The target is a MaoC-like domain-containing protein, or possibly one domain of it. The site combines short helical stretches, loops and a bit of strand, with hydrophobic side chains set among polar ones.

Target sequence: MTITYDSVSVGDALPPHTSAPISRHTLALYCGASGDHNPIHVDSDFARSSGMPDVFAHGMLSMAFLAQLLTKWVPQEQIRHWGVRFTSITPVQVKVQCTGKVIEKFEADGERRVRLEITAATDKGQQTLAGDAIVALP

The starting binder is a nanobody (VHH): EVQLVESGGGLVQAGESLRLSCAASGSISSADLVGWYRQPPGKQREGVAAILPYDILYYAESVKGRFAISKANAKNTVYLQMNSLRPEDTAVYYCKVLRNYRLYWGQGTQVTVSS

Co-folded model of the target and the binder:
């Protein structure tokens, strides 16, 4: 179904998105694919020696799960802007729970848009990302 | 090569505050981690707080809400503000920096919290 401007209201929630648990295998693959080779994300002995409890997700990987909330809702081409603030680490083996809410409807540049409040948290309840997005709706 | 010098330790009473500083000999703006460990008497070192890329903050559960980590990149300095101190916070506090996949730490500064 195509999401339309007239079909959404301020206060509406997006369909939530929850990741699979972040496996050590996922971190190893992301390490190679992203070029962020920091051992703190893949070597538990290194992470503990640095003062962390264990390895944790690369910051950009945690953002990618939150981006899926948006791209599952609308085509990527309709995303005009999004940004996040990091609030805590995303530990290995947690699920990332992503939610969003329509907070504003407006027009800009001849286009109808919505502003979303978006949030990621672990399945233990700790918020990891807080941010907003602007999406065009037909 | 990064050298780190901690300062600001001392003896305080429970409930008081203390601010630790850590001066780095090189730039900390590109560090993958800047933070603090502590070693309580007769115990192993434990992580206290860290600043990670994208300004992600990490705090050990025992210090959340009481301690605040910050940095001043222009001064190559890391700070730990310690509020509502408890006797169990008594430890040698070490600054740490992760840069170019290497960990650096200093000699430590003693913090003692009396009842």
């Amino acid at each position: 179904m195509t999401i339309t401007y007239d079909s959404v209201s301020v206060g509406d929630a997006l369909p939530p998105h929850t990741s699979a648990p972040i496996s050590r295998h996922t971190l190893a693959l992301y390490c190679g694919a992203s070029g962020d080779h920091n051992p703190i994300h893949v070597d538990s002995d290194f992470a503990r020696s640095s003062g962390m409890p264990d390895v944790f997700a690369h910051g950009m990987l945690s953002m990618a799960f939150l981006a899926q909330l948006l791209t599952k809702w609308v085509p990527q081409e309709q995303i005009r802007h999004w940004g996040v603030r990091f609030t805590s680490i995303t530990p290995v083996q947690v699920k990332v729970q992503c939610t969003g809410k329509v907070i504003e409807k407006f027009e800009a540049d001849g286009e109808r848009r919505v502003r979303l409040e978006i949030t990621a948290a672990t399945d233990k309840g700790q918020q990891t990302l807080a941010g907003d997005a602007i999406v065009a709706l037909p | 090569e990064v050298q780190l010098v901690e300062s600001g330790g001392g003896l305080v009473q429970a409930g008081e505050s203390l601010r630790l500083s850590c001066a780095a000999s090189g730039s900390i703006s590109s560090a993958d981690l800047v933070g603090w460990y502590r070693q309580p008497p007769g115990k192993q070192r434990e992580g206290v707080a860290a600043i990670l890329p994208y300004d992600i903050l990490y705090y050990a559960e025992s210090v959340k809400g009481r301690f605040a980590i910050s940095k001043a990149n222009a001064k190559n300095t890391v700070y730990l503000q310690m509020n509502s101190l408890r006797p169990e916070d008594t430890a040698v506090y070490y600054c740490k920096v992760l840069r170019n996949y290497r960990l650096y730490w200093g000699q430590g500064t003693q913090v003692t919290v009396s009842s």

Numbering runs sequentially along each chain, not by an antibody scheme, and every change is in the binder. All structures, and all gains or losses in binding, are computed rather than measured.

## Variant 1: Tyr58Val/Tyr101His

When you put Tyr58Val/Tyr101His into the binder, predicted affinity falls sharply. In the starting design, Tyr58 in CDR2 rests against the target's Met52 and Pro53, while Tyr101 in CDR3 covers its His37, Asn38 and Pro39. Both replacements are smaller and may cover less surface, but the variant has no reliable pose in which to check.

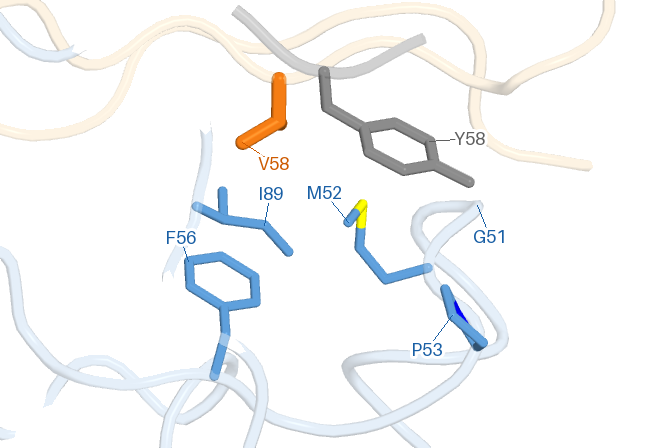
Tyr58Val near target Met52 and Pro53, with the old side chain gray, the new one orange and target residues blue. Here and below, any dashes link polar atoms that lie close in one sampled model; the discussion ignores those that don't recur across predictions.

## Variant 2: Tyr101Trp/Leu103Tyr

For Tyr101Trp/Leu103Tyr, predicted binding points steeply downward. Leu103, also in CDR3, lies against the target's Ser49 and Ser50. Enlarging both it and Tyr101 could crowd the interface, though no trustworthy pose emerges to show that.

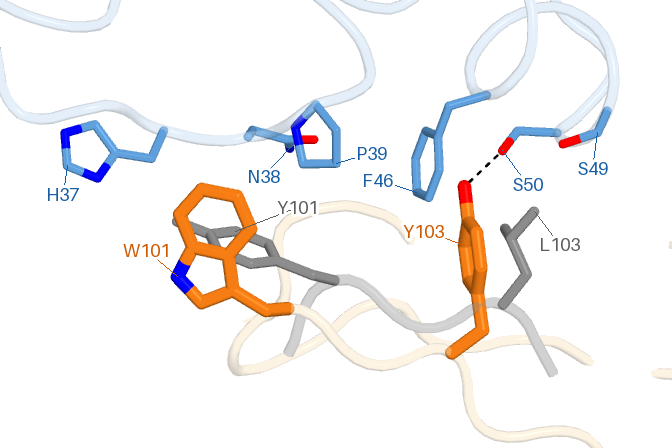
Tyr101Trp/Leu103Tyr with target His37, Asn38, Pro39, Ser49 and Ser50.

## Variant 3: Tyr58Phe/Leu98Tyr

The Tyr58Phe/Leu98Tyr variant is predicted to underperform the running best by a wide margin. Position 58 loses only a hydroxyl, whereas Leu98 in CDR3 becomes a bulky ring where it meets the target's hydrophobic Ile40 and Phe46. The latter looks more disruptive, but the pose is uncertain and neither change is tested alone.

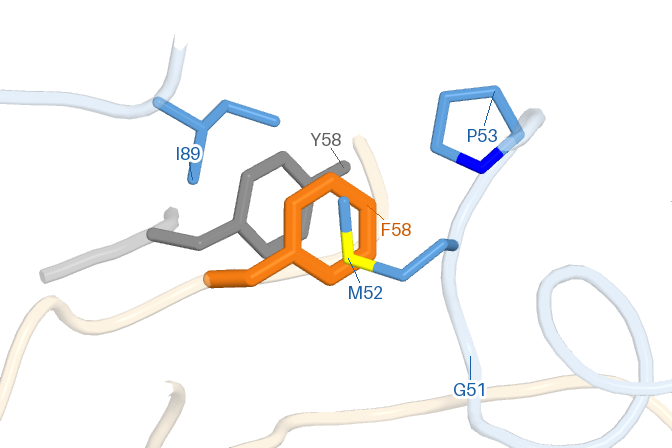
Tyr58Phe beside target Met52 and Pro53.

## Variant 4: Asp32Glu/Tyr58Ala

Next to the running best, Asp32Glu/Tyr58Ala is expected to bind worse. Asp32 in CDR1 hydrogen-bonds to the target's Asn38, and glutamate carries the same charge farther out. Alanine removes the ring that meets the target's Met52 and Pro53. Either could hurt, and the model cannot place this variant with confidence.

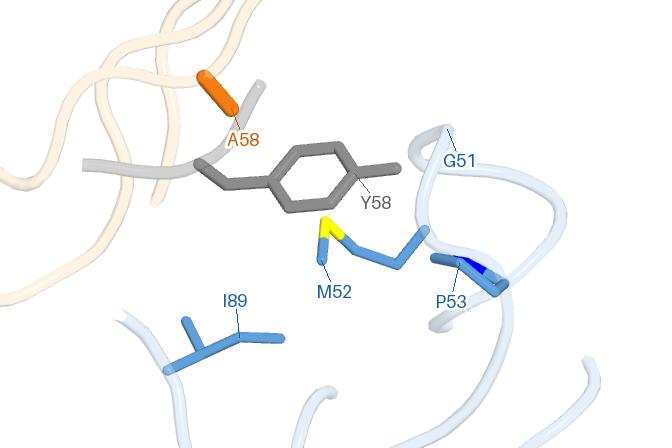
Tyr58Ala beside target Met52 and Pro53.

## Variant 5: Ile56Val

Within the binder, the Ile56Val change increases predicted affinity. Ile56 in CDR2 touches the target's Phe86, Ser88 and Ile89. Valine, still branched and hydrophobic but a carbon shorter, keeps Phe86 and Ser88 and gives up Ile89. The binder's Leu103 also loses touch with target Ser49.

Lost contacts don't explain a gain, though the smaller side chain may sit more comfortably. This variant becomes the running best.

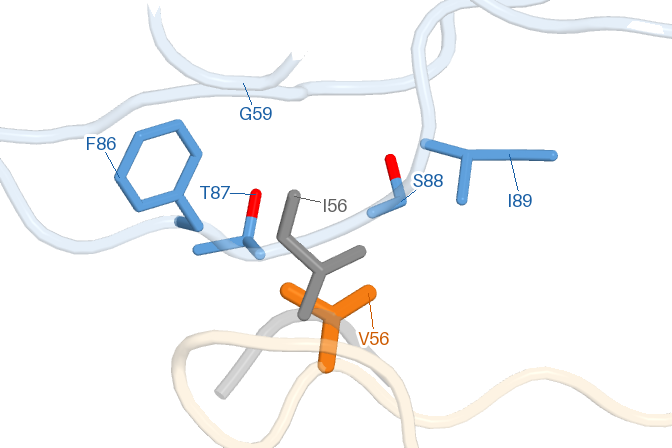
Ile56Val with target Phe86, Ser88 and Ile89.

## Variant 6: Asp32Asn/Lys96Ser

Think of Asp32Asn/Lys96Ser as a major downgrade to predicted binding. Both original residues make hydrogen bonds: Asp32 to the target's Asn38, and Lys96 in CDR3 to the backbone of its Ser50. Asparagine drops the negative charge and serine may be too short to reach, but there is no dependable pose to confirm either effect.

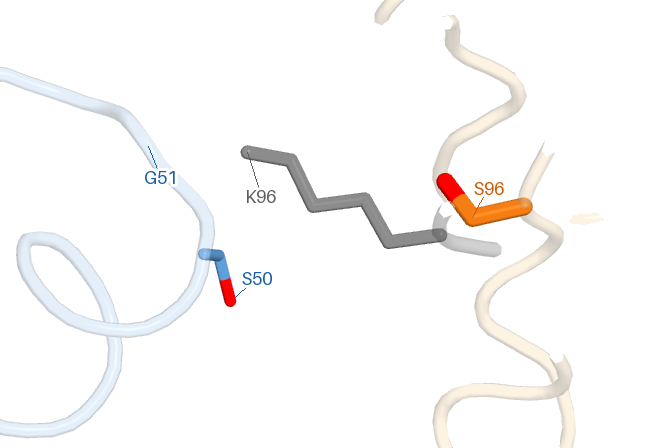
Lys96Ser near target Ser50 and Gly51.

## Variant 7: Leu33Met/Leu103Val

With Leu33Met/Leu103Val in the binder, computed affinity drops a long way. Leu33 in CDR1 contacts the target's Met52, and Leu103 its Ser50. Methionine is more flexible and valine shorter, so shape may matter even when hydrophobic character is kept. The new contacts remain unresolved.

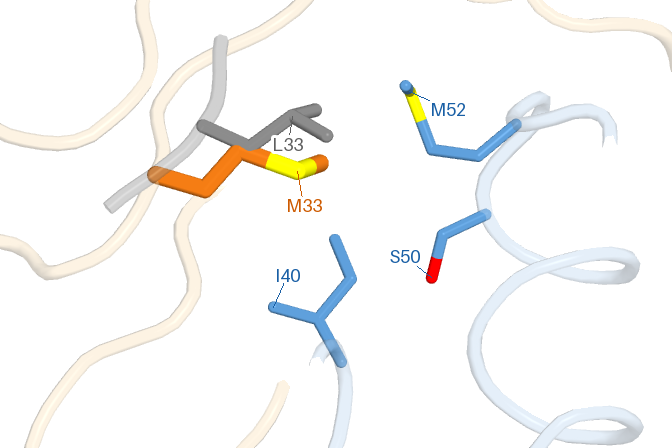
Leu33Met with target Ile40, Ser50 and Met52.

## Variant 8: Leu33Asn/Leu98Ile

The predicted direction for Leu33Asn/Leu98Ile is strongly downward. Asparagine brings a polar amide to a position facing the target's greasy Met52, and isoleucine moves the branch point of the side chain facing its Ile40 and Phe46. Both could spoil the fit, although the modelled placement is too doubtful to tell.

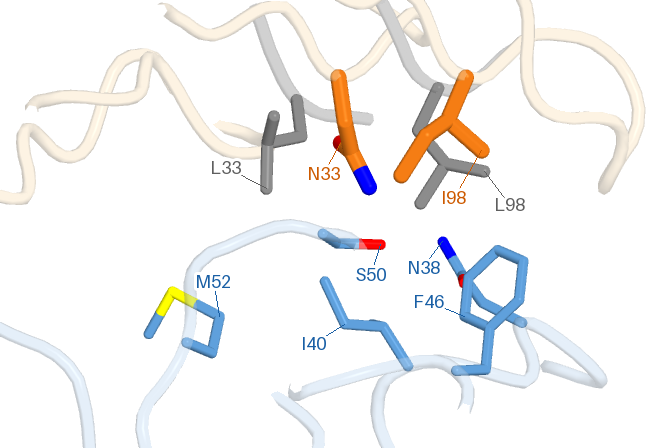
Leu33Asn/Leu98Ile with target Ile40, Phe46 and Met52.

## Variant 9: Tyr54His/Lys96Asn

In the prediction, Tyr54His/Lys96Asn far outperforms the running best. His54 in CDR2 keeps the tyrosine's contact with the target's Phe86 using a smaller ring. Asn96 preserves the hydrogen bond to the target's Ser50 backbone, without lysine's additional packing there. Meanwhile, the binder's Leu103 gains target Phe46 and recovers Ser49.

A compact, neutral donor may let CDR3 settle closer, but the credit belongs to the pair. Both changes join Val56 in the running best.

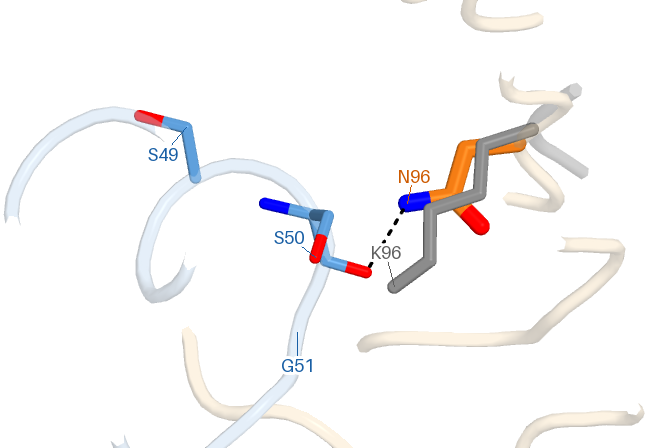
Lys96Asn with target Ser49, Ser50 and Gly51.

## Variant 10: Asp32Gln/Tyr58Thr

Compared with the running best, Asp32Gln/Tyr58Thr is predicted to bind much worse. Glutamine alters the length and charge of the binder's partner for target Asn38, and threonine offers little surface to the target's Met52 and Pro53. No convincing pose results, as with the earlier variants that shrink position 58.

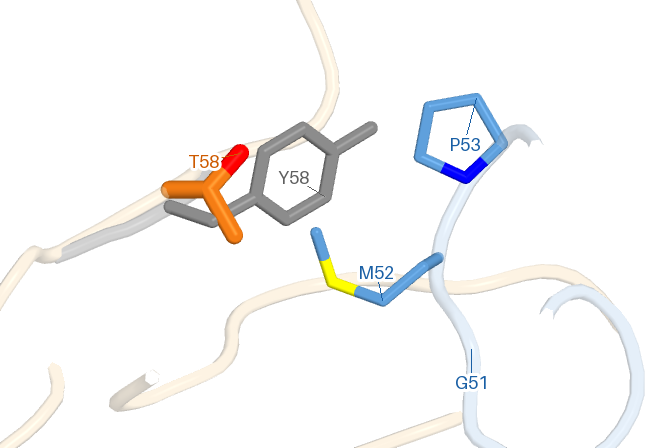
Tyr58Thr near target Met52 and Pro53, with the variant laid onto the earlier design's pose.

## Variant 11: Asp32Asn/Leu103Val

The Asp32Asn/Leu103Val change greatly decreases modelled affinity. Asn32 only grazes the target's Asn38, and the hydrogen bond is gone. Val103 keeps the target's Phe46 and Ser50 but no longer reaches Ser49, and the binder's Tyr101 loses target His37. The likely trouble is that these contacts disappear with nothing to replace them.

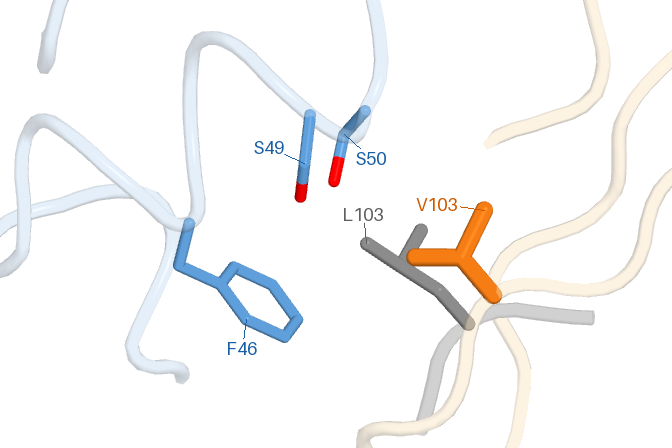
Leu103Val with target Phe46, Ser49 and Ser50.

## Variant 12: Asp32Phe/Tyr58Trp

Think of Asp32Phe/Tyr58Trp as a predicted upgrade to binding. Phe32 gives up the hydrogen bond to the target's Asn38 and instead nestles against its Ile40 and Phe56. Trp58 retains the target's Met52 and Pro53 and extends to Ile89.

Both rings plausibly bury more hydrophobic surface, though their contributions can't be separated. The Asn38 bond appears dispensable when other contacts take its place. Both changes carry forward into the running best.

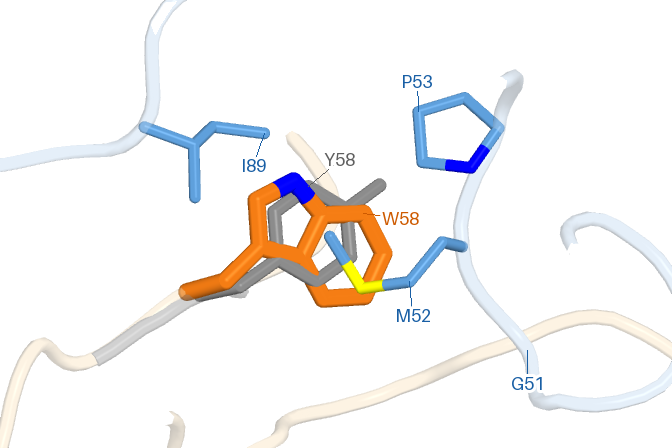
Tyr58Trp with target Met52, Pro53 and Ile89.

## Variant 13: Asn96Gln/Tyr101Leu

When you introduce Asn96Gln/Tyr101Leu, expected affinity falls steeply. Glutamine lengthens the side chain that bonds to the target's Ser50 backbone, and leucine removes the flat ring lying along its His37, Asn38 and Pro39. Since the longer lysine also makes that bond, length alone is a weak explanation. Ring loss may matter, but no credible pose settles it.

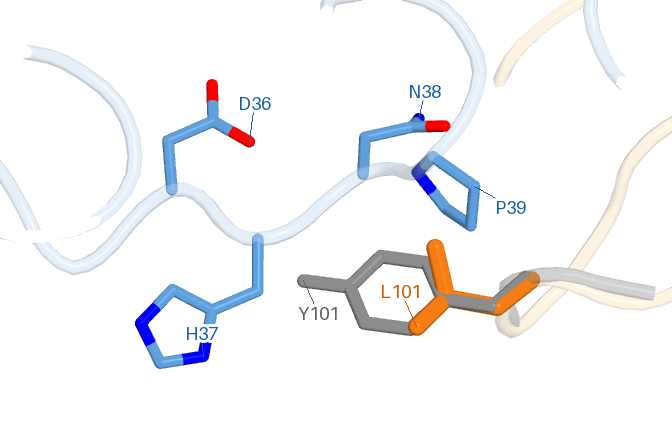
Tyr101Leu near target His37, Asn38 and Pro39, with the variant laid onto the earlier design's pose.

## Variant 14: Leu33Asp/Asn96Ile

For Leu33Asp/Asn96Ile, computed binding heads sharply down. Aspartate puts a charge where leucine meets the target's Met52, and isoleucine's side chain cannot hydrogen-bond to its Ser50 backbone. Both look chemically mismatched, though the variant's placement is unreliable.

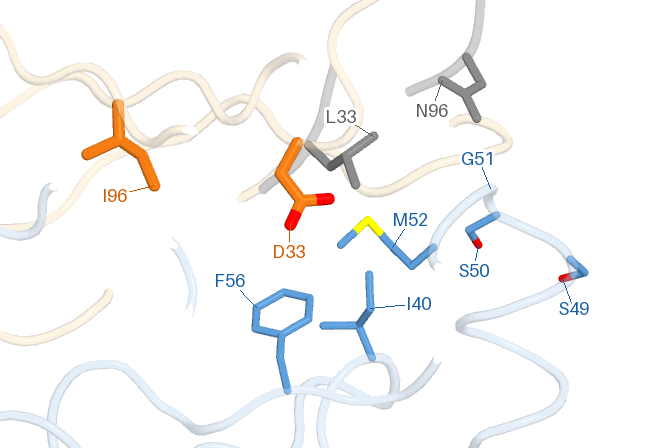
Leu33Asp/Asn96Ile with target Ser50 and Met52.

## Variant 15: Val56Tyr/Leu103Tyr

The Val56Tyr/Leu103Tyr variant's predicted binding falls far short of the running best, and the binder adopts a different pose. Position 56 leaves the target's Phe86, Thr87 and Ser88 for Pro39 and Phe46. Position 103 leaves the target's Phe46, Ser49 and Ser50 for the stretch from Phe86 to Ile89, forming a backbone-to-backbone hydrogen bond with Thr87. The two roughly trade sides, suggesting that the original arrangement cannot accommodate both larger rings.

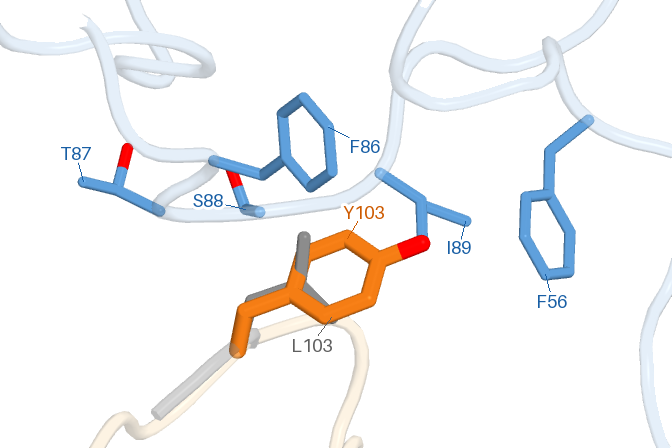
Leu103Tyr with target Phe86, Thr87, Ser88 and Ile89, with the old binder laid onto the new pose.

## What this target wants from a binder

The best design overall is variant 12, carrying Asp32Phe/Tyr54His/Ile56Val/Tyr58Trp/Lys96Asn. It is predicted to bind far better than the start, with a confidently modelled interface.

Final sequence: EVQLVESGGGLVQAGESLRLSCAASGSISSAFLVGWYRQPPGKQREGVAAILPHDVLWYAESVKGRFAISKANAKNTVYLQMNSLRPEDTAVYYCNVLRNYRLYWGQGTQVTVSS

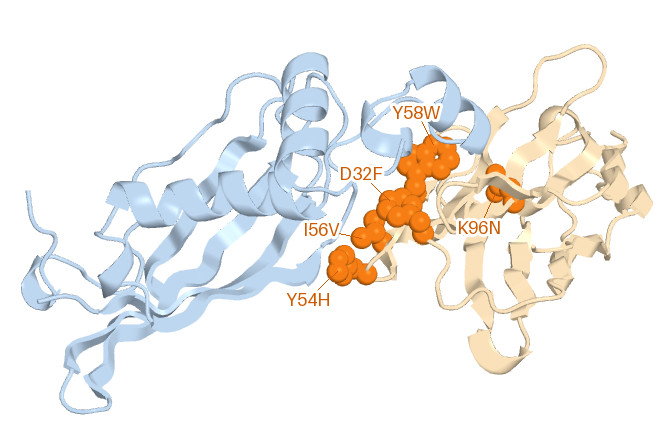
The final complex, with the target pale blue, the binder pale orange and side chains that differ from the start as orange spheres.

The predictions favor large aromatics at binder positions 32 and 58, with Phe32 against the target's Ile40 and Phe56, and Trp58 across its Met52, Pro53 and Ile89. They favor more compact residues elsewhere: His54 and Val56 by the target's Phe86, and Asn96 bonding to its Ser50 backbone. Only Val56 is supported by a change made alone.

The rest of the modelled interface stays as it started. The binder's Leu33 meets target Met52, Leu98 meets Ile40 and Phe46, and Leu103 meets Phe46, Ser49 and Ser50. Its Tyr101 covers target His37 to Pro39, and its framework Tyr37, never varied, touches target Gly51.

The predictions argue against small residues at binder position 58, polar ones at 33, tyrosine at 56, 98 or 103, valine at 103, replacing Tyr101, and losing a hydrogen bond without compensation. These warnings all come from paired changes, mostly without a reliable pose, so treat them as tendencies.